The target here is a helix-turn-helix transcriptional regulator from Bacillaceae, possibly one domain of a longer protein; such proteins typically bind DNA. The binder is a nanobody. Residues are numbered sequentially along each chain shown, not by an antibody scheme.

Target sequence: MECYVNTWIDKRGYKKKWLADQLGVSDNVFSRWVNGRSIPSLENALRLAAILECRVEDLWKLSK

Starting nanobody: QVQLQESGGGSVQAGGSLRLSCVASGSSISLLLVDWYRQAPGKQRELVAGIARSGTTNYGDFVKGRFTISRDNAKNTVYLQMDSLKPEDTAVYYCAALLFEARGGADRYWGHGTQVTVSS

Backbone model:
């Protein structure tokens, strides 16, 4: 699984702490998503994609 | 359907101040993630400020403490107080809102924009 969340956060100009607050998760939980150490629930993935104005498949891609 | 209406734009001299308003209808502003964006001619739209449902705020790096986003739930309105304005702040400013639906979806809504012009 490849994670592109950090790339999109930088592109849109958001702060990670603020995004974590929007999703109702701790900074540690959010950091684990960005670092690829865990995968969010589908609901949180969809909400993050909506905030970042992209698709879930732009944020997480299966390795080839 | 959420509708957003911006107001408060206009022309000011450098160093001046303006307060932009974004009035929401169709939903309570307290349920919305509300952002201000701006777009100057020939440039990409950029995030100016955002206010979360919790009230936590976020600012673009270029703001450097000059702008303040706030919310008045009773008036269903989000404000952007813009101080120490510079000519490079000249742009159309847009209010945008994101509504998270109970079933996990999200819808984004945009206002029409209000022009801010800062002259030297």
């Amino acid at each position: 699984m490849e994670c592109y969340v950090n790339t999109w956060i930088d592109k849109r100009g958001y702060k990670k702490k603020w995004l974590a607050d929007q999703l109702g998760v701790s900074d540690n939980v959010f950091s684990r998503w960005v670092n690829g150490r865990s995968i969010p629930s589908l609901e949180n993935a969809l909400r993050l994609a909506a905030i970042l104005e992209c698709r879930v498949e732009d944020l997480w891609k299966l390795s080839k | 359907q959420v509708q957003l209406q911006e107001s408060g734009g206009g022309s000011v001299q450098a160093g001046g101040s303006l307060r932009l308003s974004c009035v929401a209808s169709g939903s309570s502003i307290s349920l919305l993630l509300v952002d201000w964006y701006r777009q100057a001619p020939g440039k990409q739209r950029e995030l100016v400020a955002g206010i979360a449902r919790s009230g936590t705020t976020n600012y673009g790096d270029f703001v450097k403490g000059r702008f303040t986003i706030s919310r008045d739930n009773a008036k269903n309105t989000v404000y952007l107080q813009m101080d120490s304005l510079k000519p490079e702040d000249t742009a159309v400013y847009y209010c945008a809102a994101l509504l998270f639906e109970a079933r996990g979806g999200a819808d984004r809504y945009w206002g029409h924009g209000t022009q801010v012009t800062v002259s030297s």

The site on the target combines helix residues (Arg12, Trp18, Asp21, Gln22, Glu43, Leu46, Arg47, Ala50, Ile51) with loop residues (Gly13, Tyr14, Lys15, Glu53). It therefore offers greasy and aromatic surface around Trp18, Tyr14 and Ile51, with charges close by. In the starting model, the binder's CDR1 and CDR2 work mostly around Trp18, Gln22 and Tyr14, while CDR3 covers Arg47, Ala50 and Ile51. Framework residues add to this: Arg45 pairs with target Glu53, and Asp61 with target Lys15.

Everything below, structures and outcomes alike, is computed by a prediction model; no experiment has checked it. Each round makes one change to the running best, which is replaced only when a variant is predicted to do better.

If the A102H variant were made, would it lose grip on the target? Ala102 sits in the binder's CDR3 and has no steady contact with the target. No, the predicted grip stays about the same, and the running best keeps Ala102. The model doesn't settle on a placement for the His102 variant, so its contacts can't be read and don't explain the result.

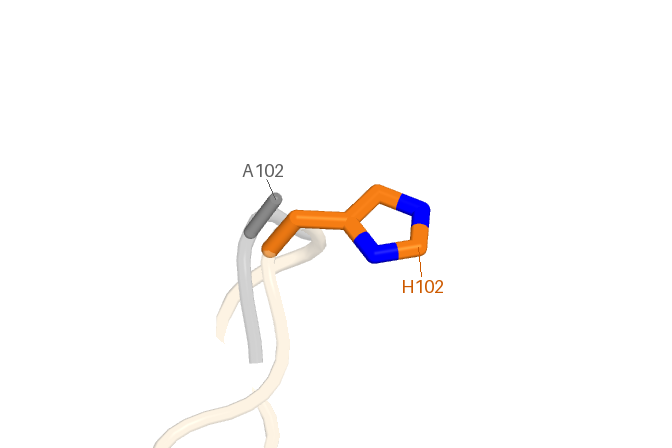
A102H in close-up, with the old side chain in gray and the new one in orange; target residues are drawn in blue in this series, but none is close enough to appear here. Only one of the repeated predictions is pictured each time, with dashes for its possible hydrogen bonds; only those that persist from model to model count as bonds in the text.

Thinking about A52G for the binder. Worth it? Ala52, in CDR2, rests its small side chain against target Trp18. Probably, yes: a gain in binding is predicted, and Gly52 joins the running best. Gly52 makes only slight contact with Trp18 and Gln22, while the binder's Thr56 picks up a hydrogen bond to Gln22. Perhaps the smaller residue lets its neighbors sit better.

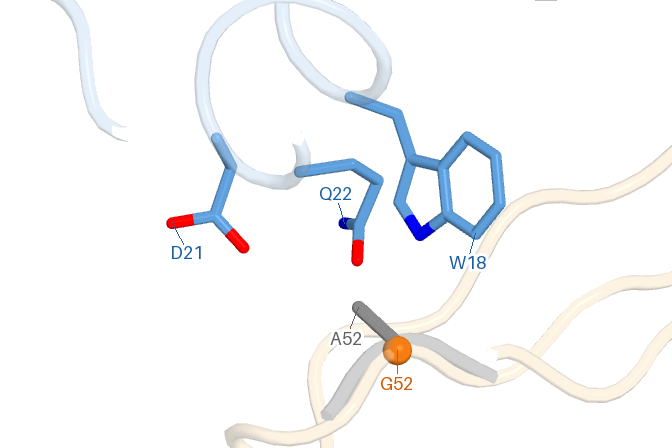
A52G in close-up, with target residues Trp18, Asp21 and Gln22.

Is G50L a gain, a loss or neutral with respect to binding? Gly50, in CDR2, only grazes target Trp18. Loss, by prediction, and the running best keeps Gly50. The model finds no placement it trusts for the Leu50 variant, so there are no new contacts to read. A likely reason is bulk: Leu brings a whole side chain to a place where Gly has none.

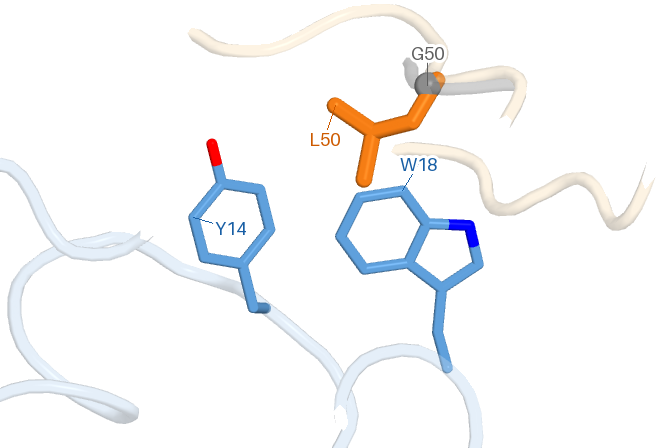
G50L in close-up, with target residues Tyr14 and Trp18.

If the R53Y variant were made, would it weaken the hold on the target? Arg53, in CDR2, uses its side chain to hydrogen-bond to the backbone of target Gln22. No, the hold is predicted to stay about the same, and Arg53 remains. Tyr53 also reaches Gln22, through a hydrogen bond from its own backbone and through side-chain contact. One kind of contact seems to make up for the other.

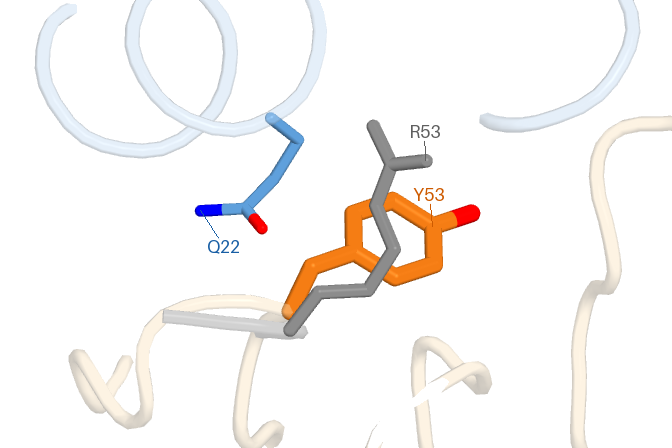
R53Y in close-up, with target residue Gln22.

What about L33F: is it worth making? Leu33, in CDR1, nestles against target Trp18, Gln22 and Ile51. Probably not; binding is predicted to fall, and Leu33 stays. Phe33 keeps only Gln22, and the binder's Arg53 loses its hydrogen bond to the Gln22 backbone. Phe is greasy too, so its larger, flat ring is the likelier problem.

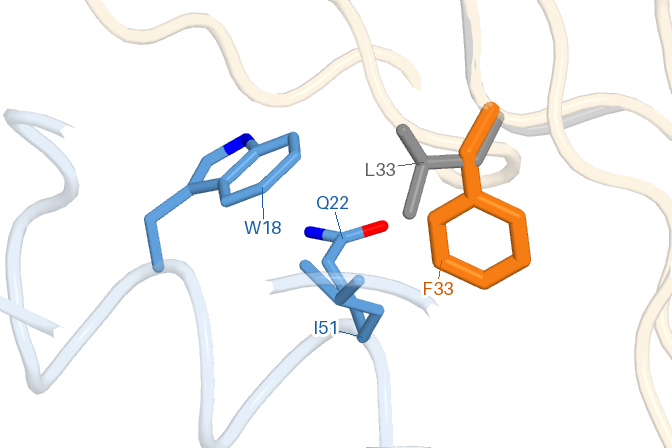
L33F in close-up, with target residues Trp18, Gln22 and Ile51.

Now label L33N: gain, loss or neutral for binding? The same Leu33, with the same three target neighbors, is swapped for a polar residue. The prediction is a loss, so Leu33 stays again. Asn33 gains a hydrogen bond to Gln22 and still touches it, but gives up Trp18 and Ile51. Thr56 of the binder now rests against Trp18, which doesn't make up the difference. Most likely, a polar side chain suits the greasy neighbors poorly.

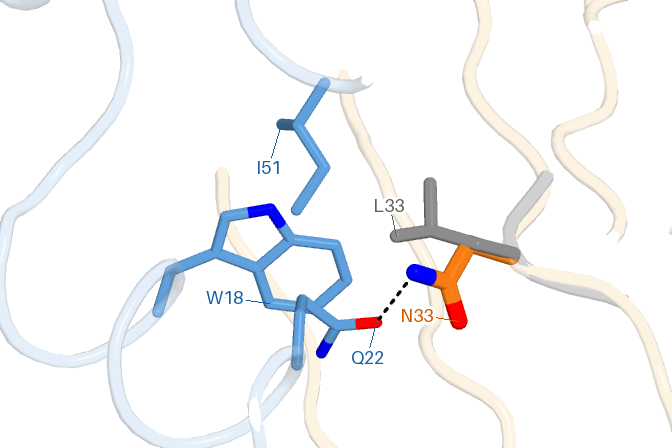
L33N in close-up, with target residues Trp18, Gln22 and Ile51.

Would N58L cost the binder some of its grip? Asn58, in CDR2, hydrogen-bonds to the backbone of target Lys15 and lies against Lys15 and Trp18. No, the grip is predicted to tighten, and Leu58 enters the running best alongside Gly52. The hydrogen bond goes, but Leu58 touches Tyr14 as well as Lys15 and Trp18. A nonpolar side chain probably suits these aromatic neighbors better than a polar one.

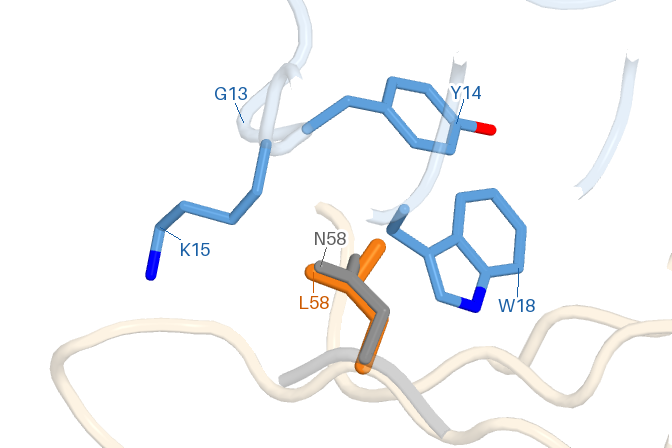
N58L in close-up, with target residues Gly13, Tyr14, Lys15 and Trp18.

Is L98F worth a try? Leu98, in CDR3, sits against target Ala50 and Ile51. Probably not; a drop in binding is predicted, and Leu98 stays. Phe98 touches the same two residues, so the cost shows up elsewhere: binder Leu33 loses Ile51, and Arg108 loses its hydrogen bond to the Ala50 backbone. The bulkier ring may be pushing its neighbors out of place.

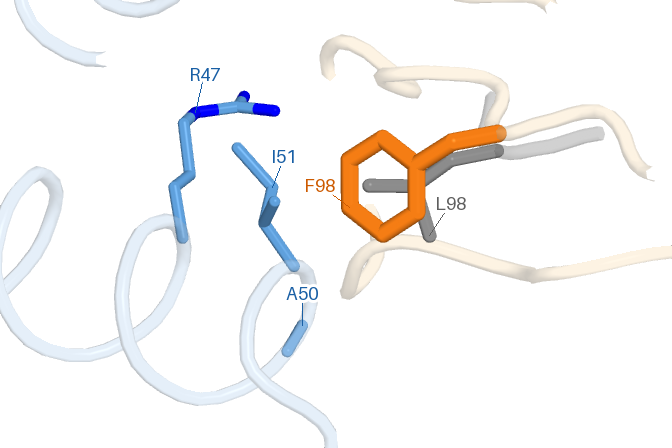
L98F in close-up, with target residues Arg47, Ala50 and Ile51.

How would you label G52Y: gain, loss or neutral? Gly52 is the residue brought in earlier, lying lightly near target Trp18 and Gln22. It is a loss, and a large one by prediction; Gly52 stays. The model reaches no reliable placement for the Tyr52 variant. Since Ala at this position is also predicted to do less well than Gly, lack of room is a fair guess.

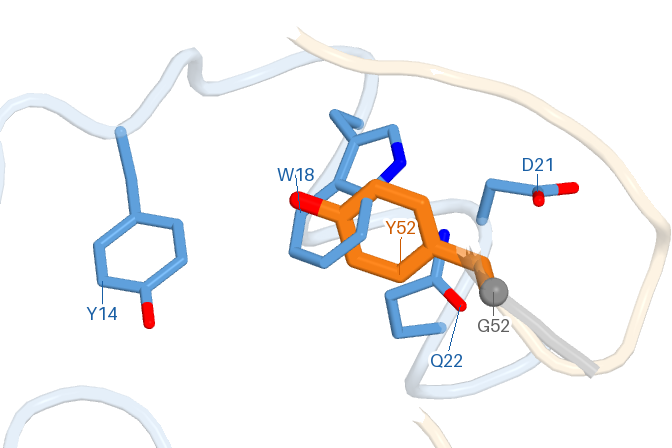
G52Y in close-up, laid onto the earlier design's pose, with target residues Tyr14, Trp18, Asp21 and Gln22.

Would the T56S variant loosen the binder's hold? Thr56, in CDR2, hydrogen-bonds to target Trp18 through its backbone and to Asp21 and Gln22 as well, and also rests against Asp21. No, the hold is predicted to stay about the same, and Thr56 is kept. Ser56 retains all three hydrogen bonds and loses only the packing on Asp21. Both residues carry a small side chain with a hydroxyl, which probably explains the tie.

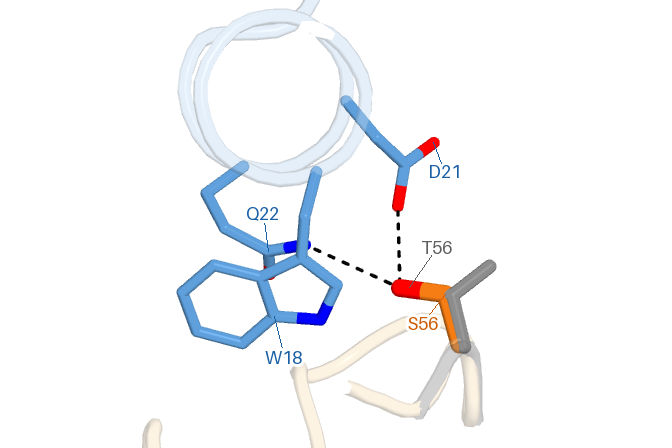
T56S in close-up, with target residues Trp18, Asp21 and Gln22.

Leu58 does well, so is the larger L58W worth it? Leu58 touches target Tyr14, Lys15 and Trp18. Probably not; binding is predicted to fall sharply, and Leu58 stays. No dependable placement emerges for the Trp58 variant. Trp is also nonpolar, so size is the likelier trouble.

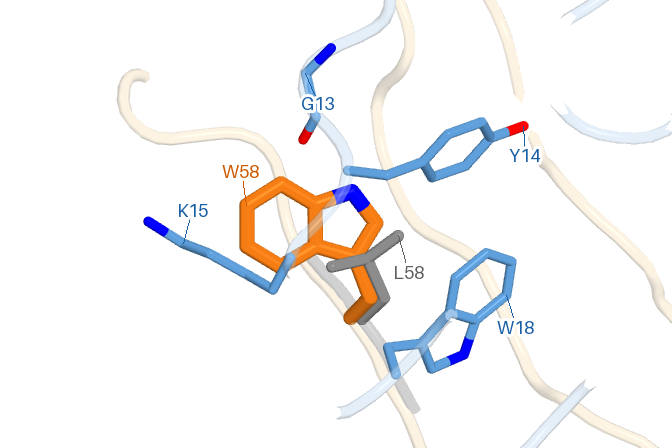
L58W in close-up, with target residues Gly13, Tyr14, Lys15 and Trp18.

Gain, loss or neutral: where does T56Y belong? Thr56 still has its hydrogen bonds to target Trp18, Asp21 and Gln22. It belongs with the losses, and the predicted drop is large, so Thr56 stays. Tyr56 lies against Lys17, Trp18 and Asp21 and keeps the backbone hydrogen bond to Trp18, but the bonds to Asp21 and Gln22 are gone. More surface contact doesn't seem to pay for them, and the large ring may not fit well.

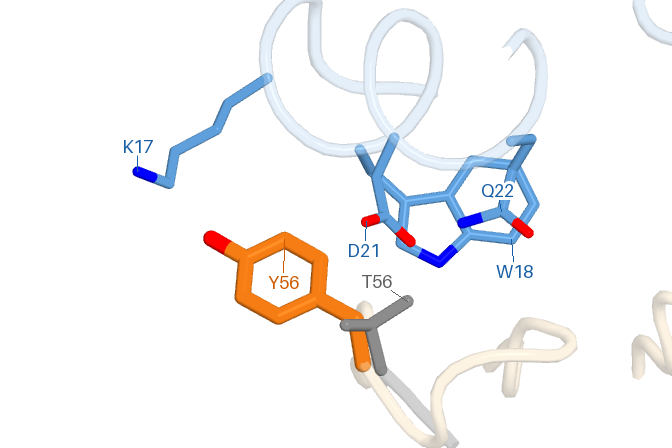
T56Y in close-up, with target residues Lys17, Trp18, Asp21 and Gln22.

If Leu58 became proline, as L58P, would the binder lose grip? Leu58 has the same contacts with target Tyr14, Lys15 and Trp18 as before. Yes, the grip is predicted to loosen a great deal, and Leu58 stays. The model can't place the Pro58 variant with any certainty. Proline stiffens the backbone, which may disturb this loop.

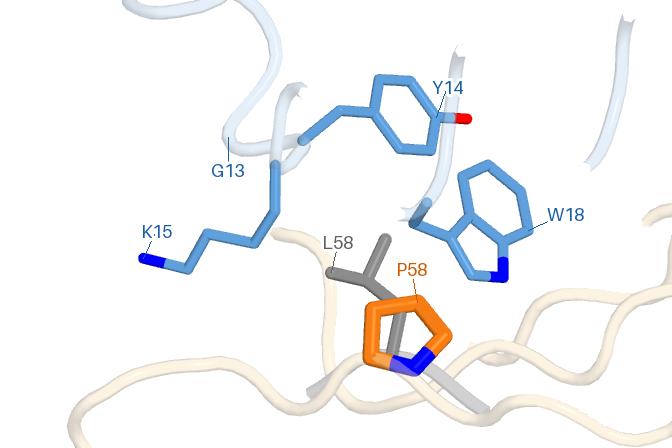
L58P in close-up, with target residues Gly13, Tyr14, Lys15 and Trp18.

Thinking about D35F for the binder. Is it worth it? Asp35, in CDR1, hydrogen-bonds to target Tyr14. Probably, yes: a large gain in binding is predicted, and Phe35 joins Gly52 and Leu58 in the running best. Phe35 gives up the hydrogen bond and lies against both Tyr14 and Trp18. An aromatic, uncharged side chain likely suits these two aromatic residues better than a charged one.

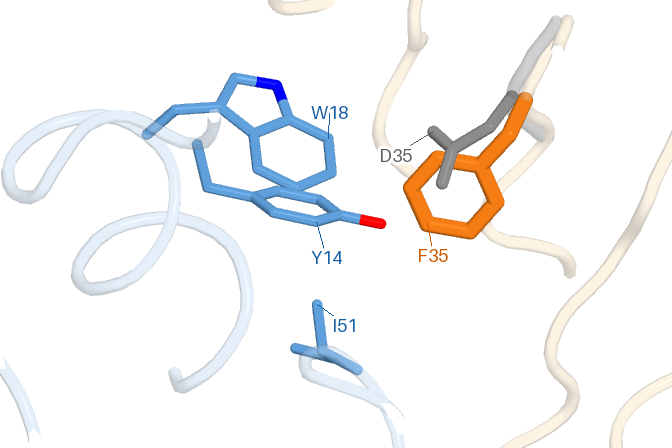
D35F in close-up, with target residues Tyr14, Trp18 and Ile51.

Label L33I as gain, loss or neutral. In the new running best, Leu33 touches target Gln22 and Ile51. Neutral, by prediction, and Leu33 stays. Ile33 touches Gln22 and Trp18 instead. The two side chains are equally greasy and close in size, so a tie is unsurprising.

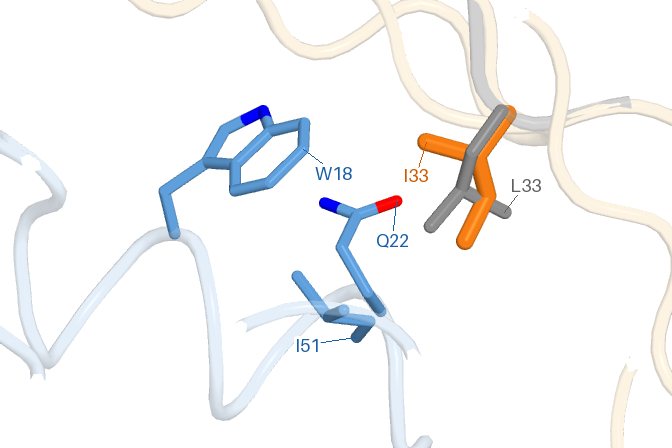
L33I in close-up, with target residues Trp18, Gln22 and Ile51.

Does E101L weaken the grip? Glu101, in CDR3, hydrogen-bonds to target Arg47 through its backbone. No, the predicted grip is about the same, and Glu101 stays. Leu101 makes the same backbone hydrogen bond, so the side chain seems to matter little, even beside a positively charged Arg.

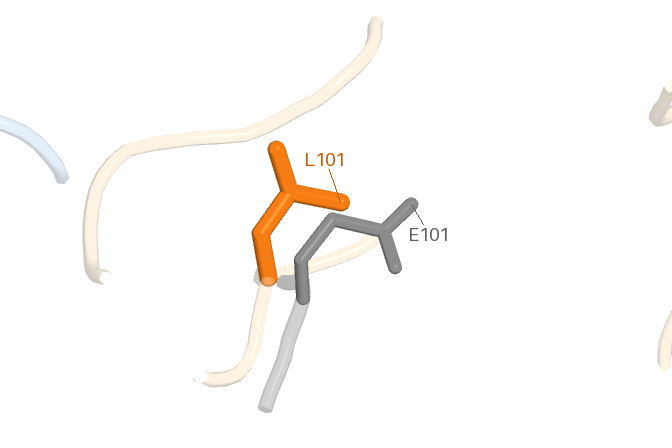
E101L in close-up, where no target residue is close enough to be drawn.

Is L33S worth making? Leu33 is in contact with target Gln22 and Ile51. Probably not; a large fall in binding is predicted, and Leu33 stays. Ser33 hydrogen-bonds to Gln22, and the binder's Arg53 gains a hydrogen bond to the Gln22 backbone, yet the contact with Ile51 is lost. As with Asn, polar bonds don't appear to replace a greasy side chain here.

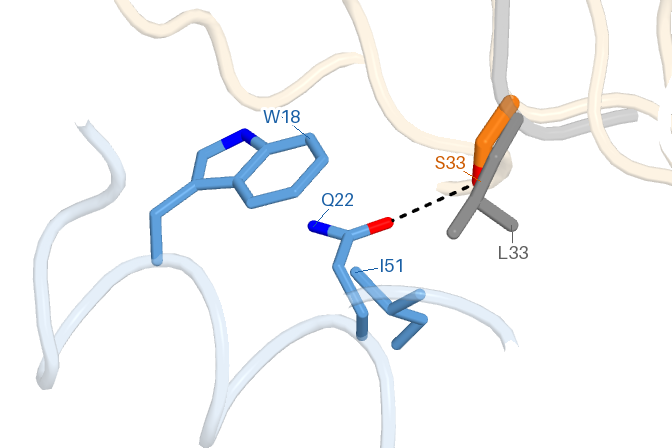
L33S in close-up, with target residues Trp18, Gln22 and Ile51.

And S54R: gain, loss or neutral? Ser54, in CDR2, hydrogen-bonds to target Asp21. Neutral; no real change in binding is predicted, and Ser54 stays. Arg54 forms a salt bridge with Asp21, as opposite charges would suggest, but it seems only to stand in for the hydrogen bond.

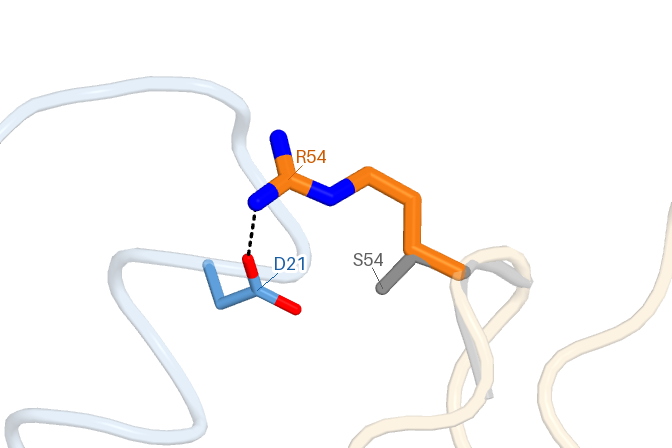
S54R in close-up, with target residue Asp21.

The overall best is thus the starting nanobody with D35F + A52G + N58L, predicted to bind far better than the start.

Final nanobody: QVQLQESGGGSVQAGGSLRLSCVASGSSISLLLVFWYRQAPGKQRELVAGIGRSGTTLYGDFVKGRFTISRDNAKNTVYLQMDSLKPEDTAVYYCAALLFEARGGADRYWGHGTQVTVSS

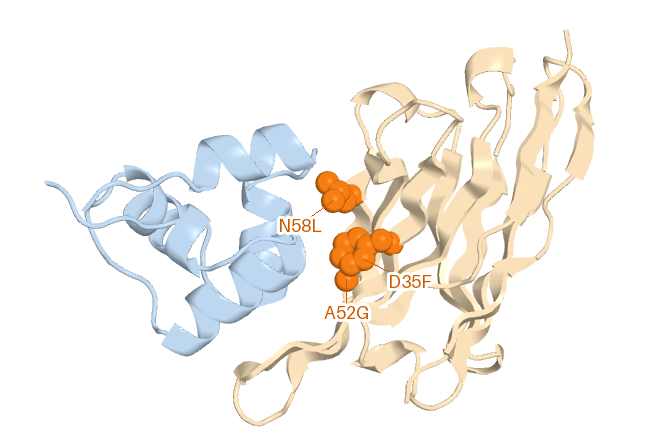
The whole final complex, with the target in pale blue, the binder in pale orange and the changed side chains as orange spheres.

So what does this target want from a binder? The predictions favor greasy contact around Tyr14 and Trp18: an aromatic Phe at position 35 and a mid-sized Leu at 58, where Asn does less well and Trp and Pro do much worse. Position 33 wants a branched, greasy side chain, Leu or Ile, rather than Phe, Asn or Ser. Position 98 favors Leu over Phe against Ala50 and Ile51.

Near Trp18, small is safer: keep Gly at 50 and 52. Position 56 wants a small hydroxyl residue, Thr or Ser, to reach Asp21 and Gln22. Positions 53, 54, 101 and 102 tolerate the changes tried, so they look like poor places to seek gains, though only one swap was modelled at each. The framework pairings, Arg45 with Glu53 and Asp61 with Lys15, persist in the final model but were never varied, so their worth remains open. Above all, avoid bulk in the tight CDR2 spots, and don't expect an added hydrogen bond to pay for lost greasy contact.